Researcher: A tyrosine on a helix of the bacterial toxin RelE marks this site, with a second tyrosine on a nearby strand.

The target is: MYELRYSNQFKRQYKKLRCSGRKRIVNELSAVVSLLAKGAVLPDKYHNHKLTGDLKNCWECHIAPDWLLFYKIYGDIVVLELVAMGSHGNLFK

The starting minibinder is: MKKLKKLIEKFLKKQEKLVKKGNDGGAFVDFEEFFDEVAAEYGSKLQQYKADFLSGFFGILVDDEDIIEKRKELAEKIIEIVEQ

Folding the sequences together gives this model.
Amino acid sequence: MYELRYSNQFKRQYKKLRCSGRKRIVNELSAVVSLLAKGAVLPDKYHNHKLTGDLKNCWECHIAPDWLLFYKIYGDIVVLELVAMGSHGNLFK
Amino acid sequence: MKKLKKLIEKFLKKQEKLVKKGNDGGAFVDFEEFFDEVAAEYGSKLQQYKADFLSGFFGILVDDEDIIEKRKELAEKIIEIVEQ
Repeated sequence: MYELRYSNQFKRQYKKLRCSGRKRIVNELSAVVSLLAKGAVLPDKYHNHKLTGDLKNCWECHIAPDWLLFYKIYGDIVVLELVAMGSHGNLFK
Repeated sequence: MKKLKKLIEKFLKKQEKLVKKGNDGGAFVDFEEFFDEVAAEYGSKLQQYKADFLSGFFGILVDDEDIIEKRKELAEKIIEIVEQ
């Protein structure tokens, strides 16, 4: 079981998502987080992968085709940090 | 339904302990396990609402609301569905 942490960026983006009326995206996010907190392997449809380069322990998955979740795993302290989320266009502006 | 009410009471007591420890990951997984146990024991129609219940519970965690009352409200909605 992973302890959950939420970045300030994630909290703002999640609140914006919840107010948007995109219930399917909200529900899919929660399903992915439940799986990650269990330490389960994500189904292939989420396209989960570890980011390369200087981003240590950082991961990206697709909670929906145009919606991304960025998270970090701190395996030594068993912590899952939810770093950011949003649609692809909004994240890269 | 005496067994269901005892399961809910046990769930809420465990949630109080997890909230005091700040263990949101444990609290979220514990809620899903509780939901699945109730659905398996008392009614498969509960499963159609699983996504909505999980997202509602996750919202409570992210909002940083240490309010057992909101978790109790979710559990009471589960009773209403099971008893229909």

How do they meet?

Modeller: The binder's second helix lies against RelE's first strand and the helical stretch from Ser30 to Lys38. Its third helix covers RelE's two tyrosines, Tyr14 and Tyr6, and reaches Asn27. The structures are computer models, and all binding effects are predicted from them rather than measured.

Researcher: Taking that binder as the baseline, what do p.Asn23His and p.Ala51Arg do?

Modeller: Predicted binding is essentially unchanged, so the baseline stays. His23 adds a hydrogen bond to RelE Glu3. Arg51 forms a salt bridge with RelE Glu28 but sits near the target's Lys45, where repulsion may offset the gain.

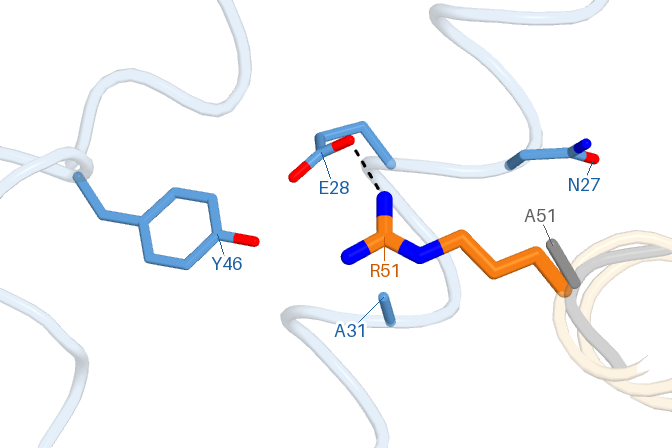
The p.Ala51Arg mutation (old side chain gray, new orange) beside RelE Asn27 and Glu28 (blue). Only one of the repeated predictions is pictured each time, with dashes for its possible hydrogen bonds; only those that persist from model to model count as bonds in the text.

Researcher: What about p.Asp24Ile with p.Ala51Pro?

Modeller: That variant is predicted to bind more weakly. Asp24 packs against RelE Leu4 and Tyr6 and hydrogen-bonds to the tyrosine, whereas isoleucine only grazes both and has no polar group to offer. Pro51 keeps alanine's contact with RelE Asn27, making position 24 the likelier cause.

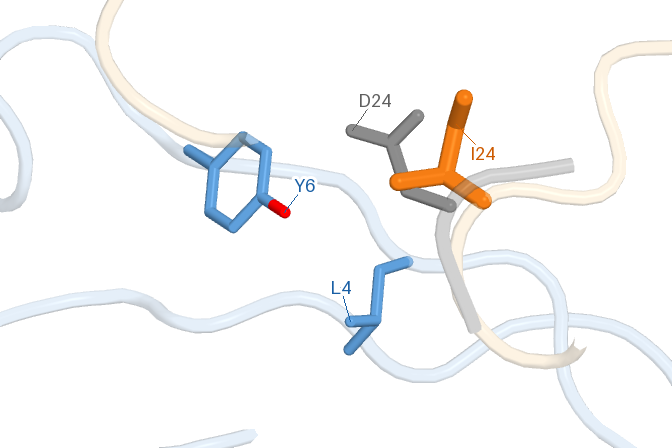
The p.Asp24Ile mutation with RelE Leu4 and Tyr6.

Researcher: And p.Phe58Leu with p.Leu61Tyr?

Modeller: Predicted binding is far weaker, with no reliable docking. In the baseline, Phe58 rests in a hydrophobic patch that includes RelE Tyr6, Phe10, Tyr14 and Val33, while Leu61 just brushes Tyr6. This pair cannot show which mutation is responsible.

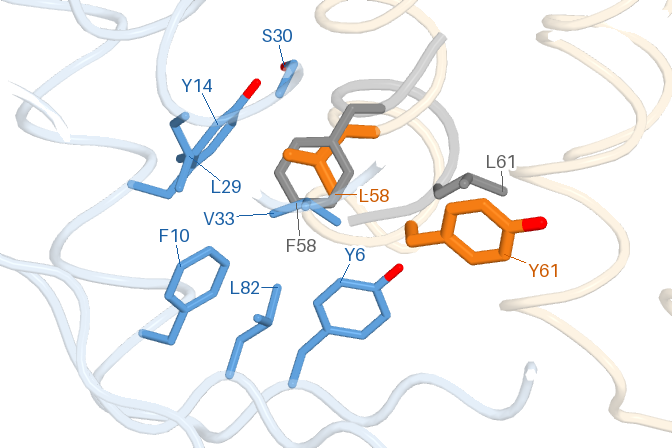
The p.Phe58Leu and p.Leu61Tyr mutations with RelE Tyr6, Phe10, Tyr14 and Val33.

Researcher: How do p.Gly22Arg, p.Val29Ile and p.Phe58Arg fare?

Modeller: They give much weaker predicted binding and an uncertain placement. Putting arginine's charge into Phe58's hydrophobic patch is plausibly costly. However, Gly22 near RelE Glu3 changes too, as does Val29 against the target's Met1, Ala37 and Lys38.

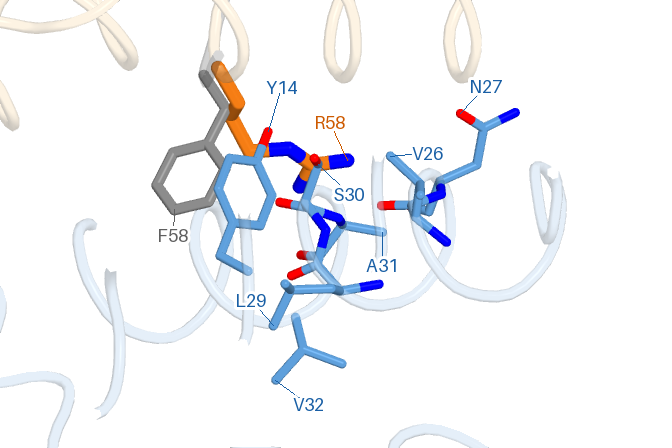
The p.Phe58Arg mutation, overlaid on the baseline pose, near RelE Tyr14, Leu29 and Ser30.

Researcher: What happens with p.Phe28Tyr and p.Asp63Tyr?

Modeller: Predicted binding holds about level. Tyr28 keeps the packing against RelE Val33 and Ser34 and hydrogen-bonds to the backbone of Ser30. Tyr63 trades a salt bridge to RelE Arg18 for packing against Tyr14, Lys15 and Arg18, perhaps an even exchange. The baseline stays.

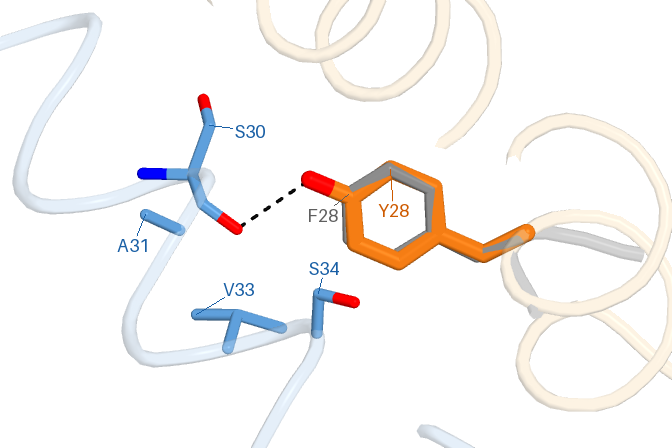
The p.Phe28Tyr mutation with RelE Ser30, Val33 and Ser34.

Researcher: And p.Gly25Asn with p.Leu61Ala?

Modeller: The variant is predicted to bind far more weakly, and its position is unresolved. Gly25 skims RelE's first strand, where a side chain may not fit. Leu61 hardly meets the target, but might support the binder's own fold.

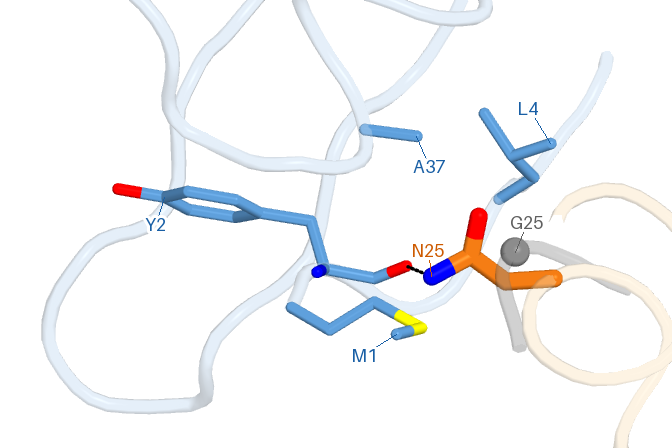
The p.Gly25Asn mutation with RelE Met1, Tyr2, Leu4 and Ala37.

Researcher: What do p.Asp24Glu and p.Asp52Asn do?

Modeller: Predicted binding is weaker. Both positions keep their hydrogen bonds, to RelE Tyr6 and Asn27 respectively, and Glu24 adds a backbone bond to RelE Glu3. The longer acid loses its packing on the target's Leu4 and Tyr6, though, and position 52 loses its charge. Either could matter.

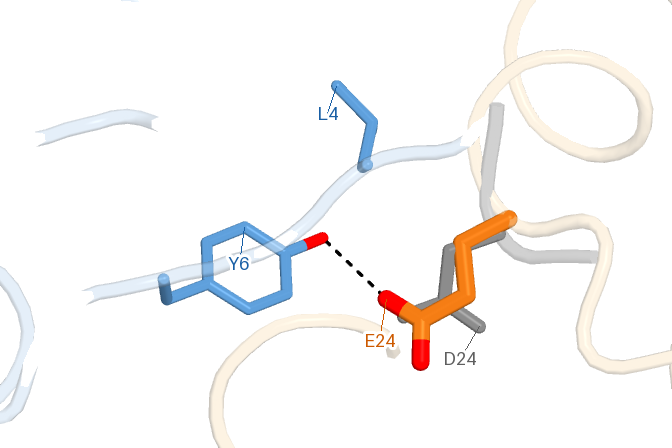
The p.Asp24Glu mutation with RelE Leu4 and Tyr6.

Researcher: How about p.Leu18Tyr with p.Asp24His?

Modeller: This variant is predicted to bind more tightly, and becomes the baseline. His24 preserves the packing on RelE Leu4 and Tyr6 and the hydrogen bond to Tyr6. A polar ring may suit that aromatic neighbour, but the contacts are unchanged, and binder residue 18 has no lasting target contact before or after. The source of the gain is unclear.

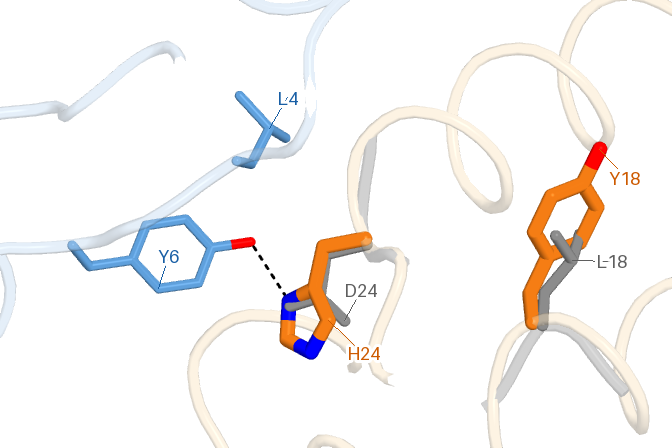
The p.Asp24His and p.Leu18Tyr mutations, with RelE Leu4 and Tyr6.

Researcher: What comes of p.Ala51Pro with p.Phe58Leu?

Modeller: Predicted binding is stronger, and both mutations join the baseline. Pro51 still meets RelE Asn27. Leu58 covers a smaller patch, RelE Tyr14, Ser30 and Val33, while binder Val62 now reaches the target's Phe10. Some packing elsewhere is lost, so the contacts don't readily explain the gain. Both mutations appeared earlier in variants with weaker predicted binding, which suggests their partners or the background mattered.

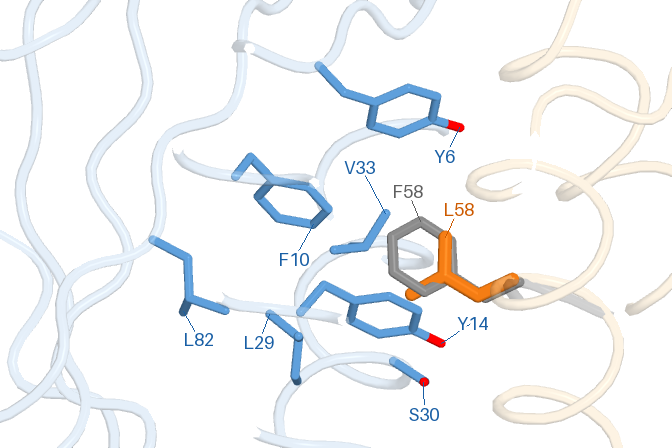
The p.Phe58Leu mutation with RelE Phe10, Tyr14, Ser30 and Val33.

Researcher: And p.Val29Tyr with p.Pro51Thr?

Modeller: Much weaker binding is predicted. Tyr29 still touches RelE Met1 and Lys38 but loses Ala37, so the ring may be too large to nestle where valine does. Thr51 keeps the contact with RelE Asn27, although replacing proline could alter the binder's backbone.

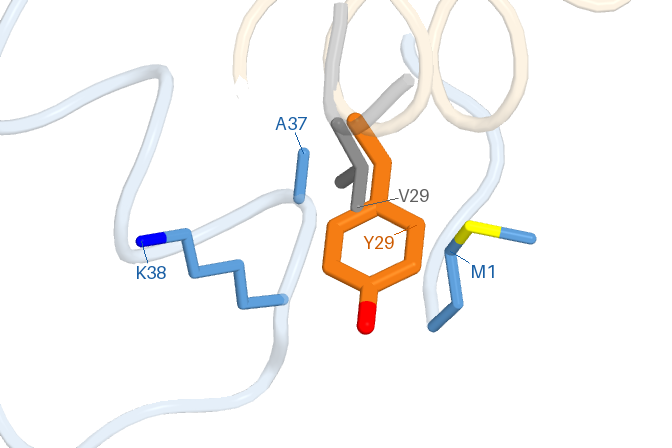
The p.Val29Tyr mutation with RelE Met1, Ala37 and Lys38.

Researcher: What about p.Lys3Ser, p.Lys17Glu and p.Phe28Leu?

Modeller: Together they give stronger predicted binding, and all three carry forward. Leu28 packs against RelE Val33 and Ser34, as phenylalanine does. The other two positions make no persistent target contact. Removing lysines lowers the binder's charge, which might suit this basic target, but no single mutation can take the credit.

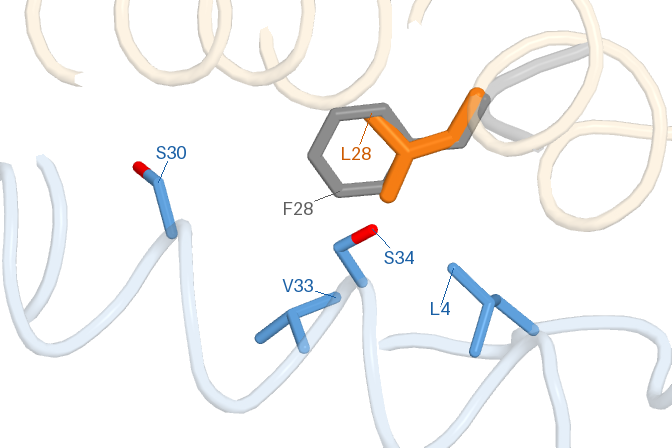
The p.Phe28Leu mutation with RelE Val33 and Ser34.

Researcher: How do p.Gly25Arg and p.Glu32Arg fare?

Modeller: Predicted binding is far weaker, with no dependable arrangement of the complex. Glu32 hydrogen-bonds to RelE Ser34 and pairs with Lys38, which would probably repel arginine. The other arginine puts bulk where glycine lies close to the target.

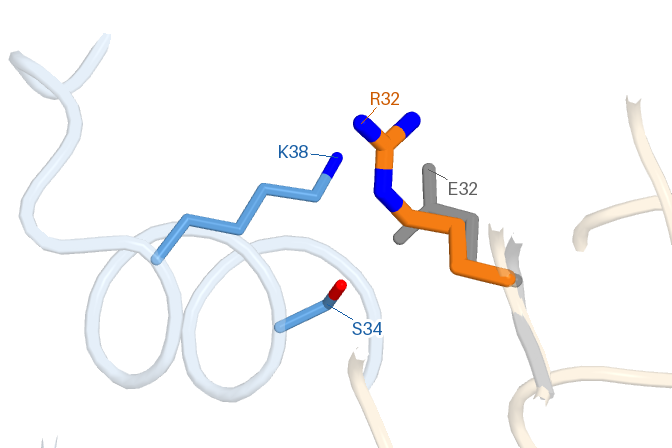
The p.Glu32Arg mutation, overlaid on the baseline pose, with RelE Ser34 and Lys38.

Researcher: And p.Gly25Ile, p.Glu32Asp and p.Pro51His?

Modeller: That variant is predicted to bind much more weakly. Asp32 retains glutamate's polar bonds, and His51 still meets RelE Asn27. Ile25 gains packing against the target's first residues and Ala37, yet the binder's His24, Val29 and Leu58 lose packing on RelE Tyr6, Met1 and Tyr14 respectively. The added bulk may shift the whole binder.

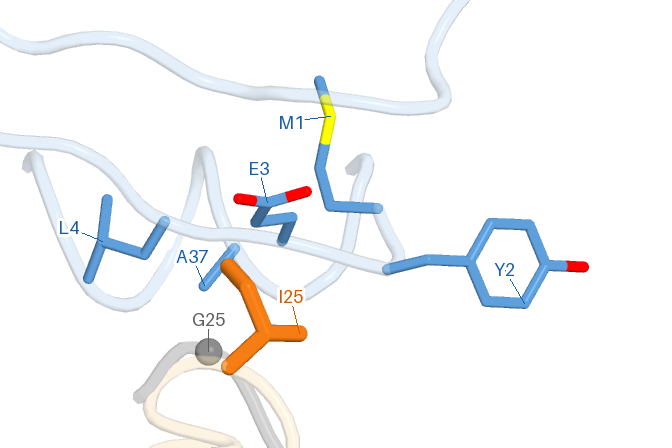
The p.Gly25Ile mutation with RelE Met1, Tyr2, Glu3, Leu4 and Ala37.

Researcher: What do p.Glu32Gln and p.Leu54Glu do?

Modeller: They make predicted binding weaker. Neutral Gln32 loses both the salt bridge to RelE Lys38 and the hydrogen bond to Ser34, a plausible cause. Glu54, like leucine, makes only glancing contact around RelE Ser30, and binder Ser55 loses its hydrogen bond to that serine.

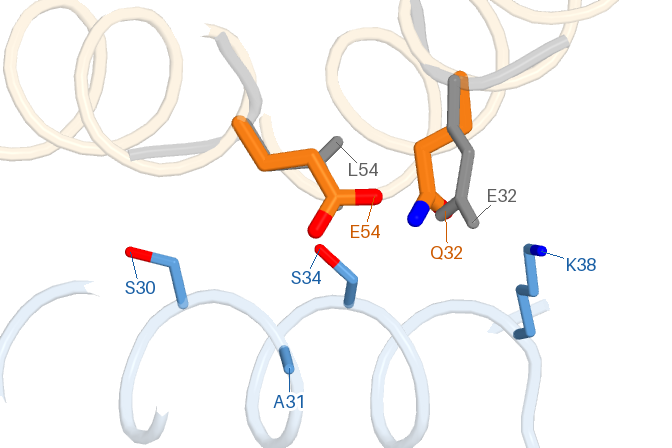
The p.Glu32Gln and p.Leu54Glu mutations with RelE Ser30, Ser34 and Lys38.

Researcher: How about p.Gly26Tyr with p.Val62Ile?

Modeller: There is no appreciable change in predicted binding, so the baseline stands. Ile62 meets RelE Tyr6, Phe10 and Tyr14, just as valine does. Tyr26 packs on RelE Met1 and Glu3, and the neighbouring binder backbone gains hydrogen bonds to Glu3. Lost contacts with the target's Tyr14 and Ser30 may cancel that.

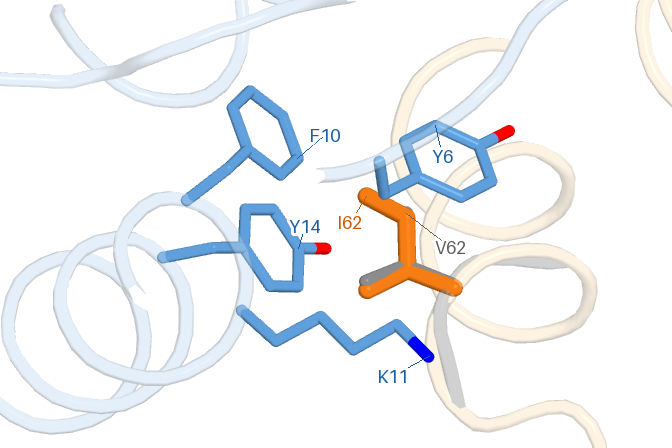
The p.Val62Ile mutation with RelE Tyr6, Phe10 and Tyr14.

Researcher: What happens with p.His24Gln, p.Asp52Tyr and p.Gly59Trp?

Modeller: The variant is predicted to bind more weakly. Gln24 keeps the contacts with RelE Tyr6. Tyr52 gives up aspartate's salt bridge to RelE Lys23 and hydrogen bond to Asn27. Trp59 adds packing on the target's Tyr14, Lys15 and Arg18, but binder Asp63 loses its bridge to Arg18. The new packing apparently fails to repay the polar losses.

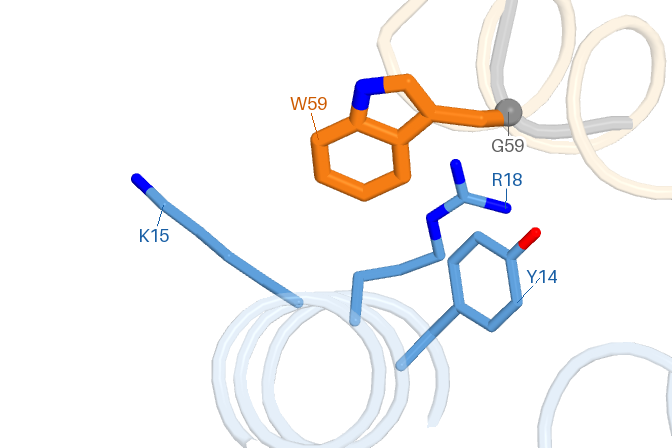
The p.Gly59Trp mutation with RelE Tyr14, Lys15 and Arg18.

Researcher: And p.Glu32Trp with p.Leu54Tyr?

Modeller: Predicted binding is much weaker. Trp32 lies against RelE Ser34 and Leu35 without glutamate's hydrogen bond or salt bridge. Tyr54 scarcely reaches RelE Ser30, and binder Asp52 loses its bond to the target's Asn27. Again, bulk seems a poor substitute for polar pairing.

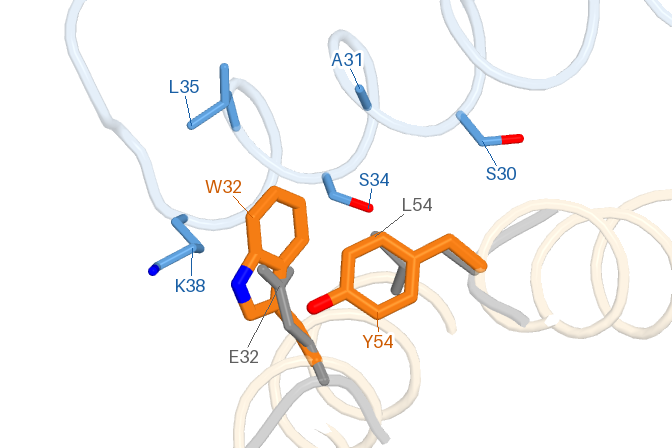
The p.Glu32Trp and p.Leu54Tyr mutations with RelE Ser30, Ser34, Leu35 and Lys38.

Researcher: Which design comes out best?

Modeller: The baseline carrying p.Lys3Ser, p.Lys17Glu, p.Leu18Tyr, p.Asp24His, p.Phe28Leu, p.Ala51Pro and p.Phe58Leu. It is predicted to bind far more tightly than the start, with a confidently modelled interface.

Its sequence is: MKSLKKLIEKFLKKQEEYVKKGNHGGALVDFEEFFDEVAAEYGSKLQQYKPDFLSGFLGILVDDEDIIEKRKELAEKIIEIVEQ

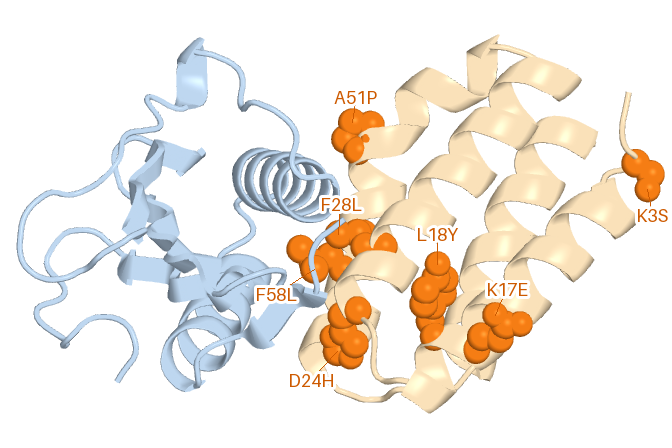
The final complex, with RelE pale blue, the binder pale orange and the changed side chains as orange spheres.

Researcher: So what does RelE want from a binder?

Modeller: The predictions favor moderately sized hydrophobic side chains: the binder's Leu58 and Val62 over the patch around RelE Tyr14, Leu28 against Val33, and Val29 against Met1 and Ala37. At RelE Tyr6, they favor a residue that both packs and hydrogen-bonds, such as His24.

Around these, the binder's acidic Glu32, Asp52 and Asp63 pair with RelE Lys38, Lys23 and Arg18, though tyrosine seems tolerated at 63. Binder Pro51 and Ser55 meet RelE Asn27, and Gly59 bonds to Tyr14 through its backbone.

The predictions argue against a side chain at binder position 25, a large ring at 29, a positive charge at 58, and replacing Glu32, Asp52 or Leu61. Each of those changes comes bundled with others, so these warnings remain inferences.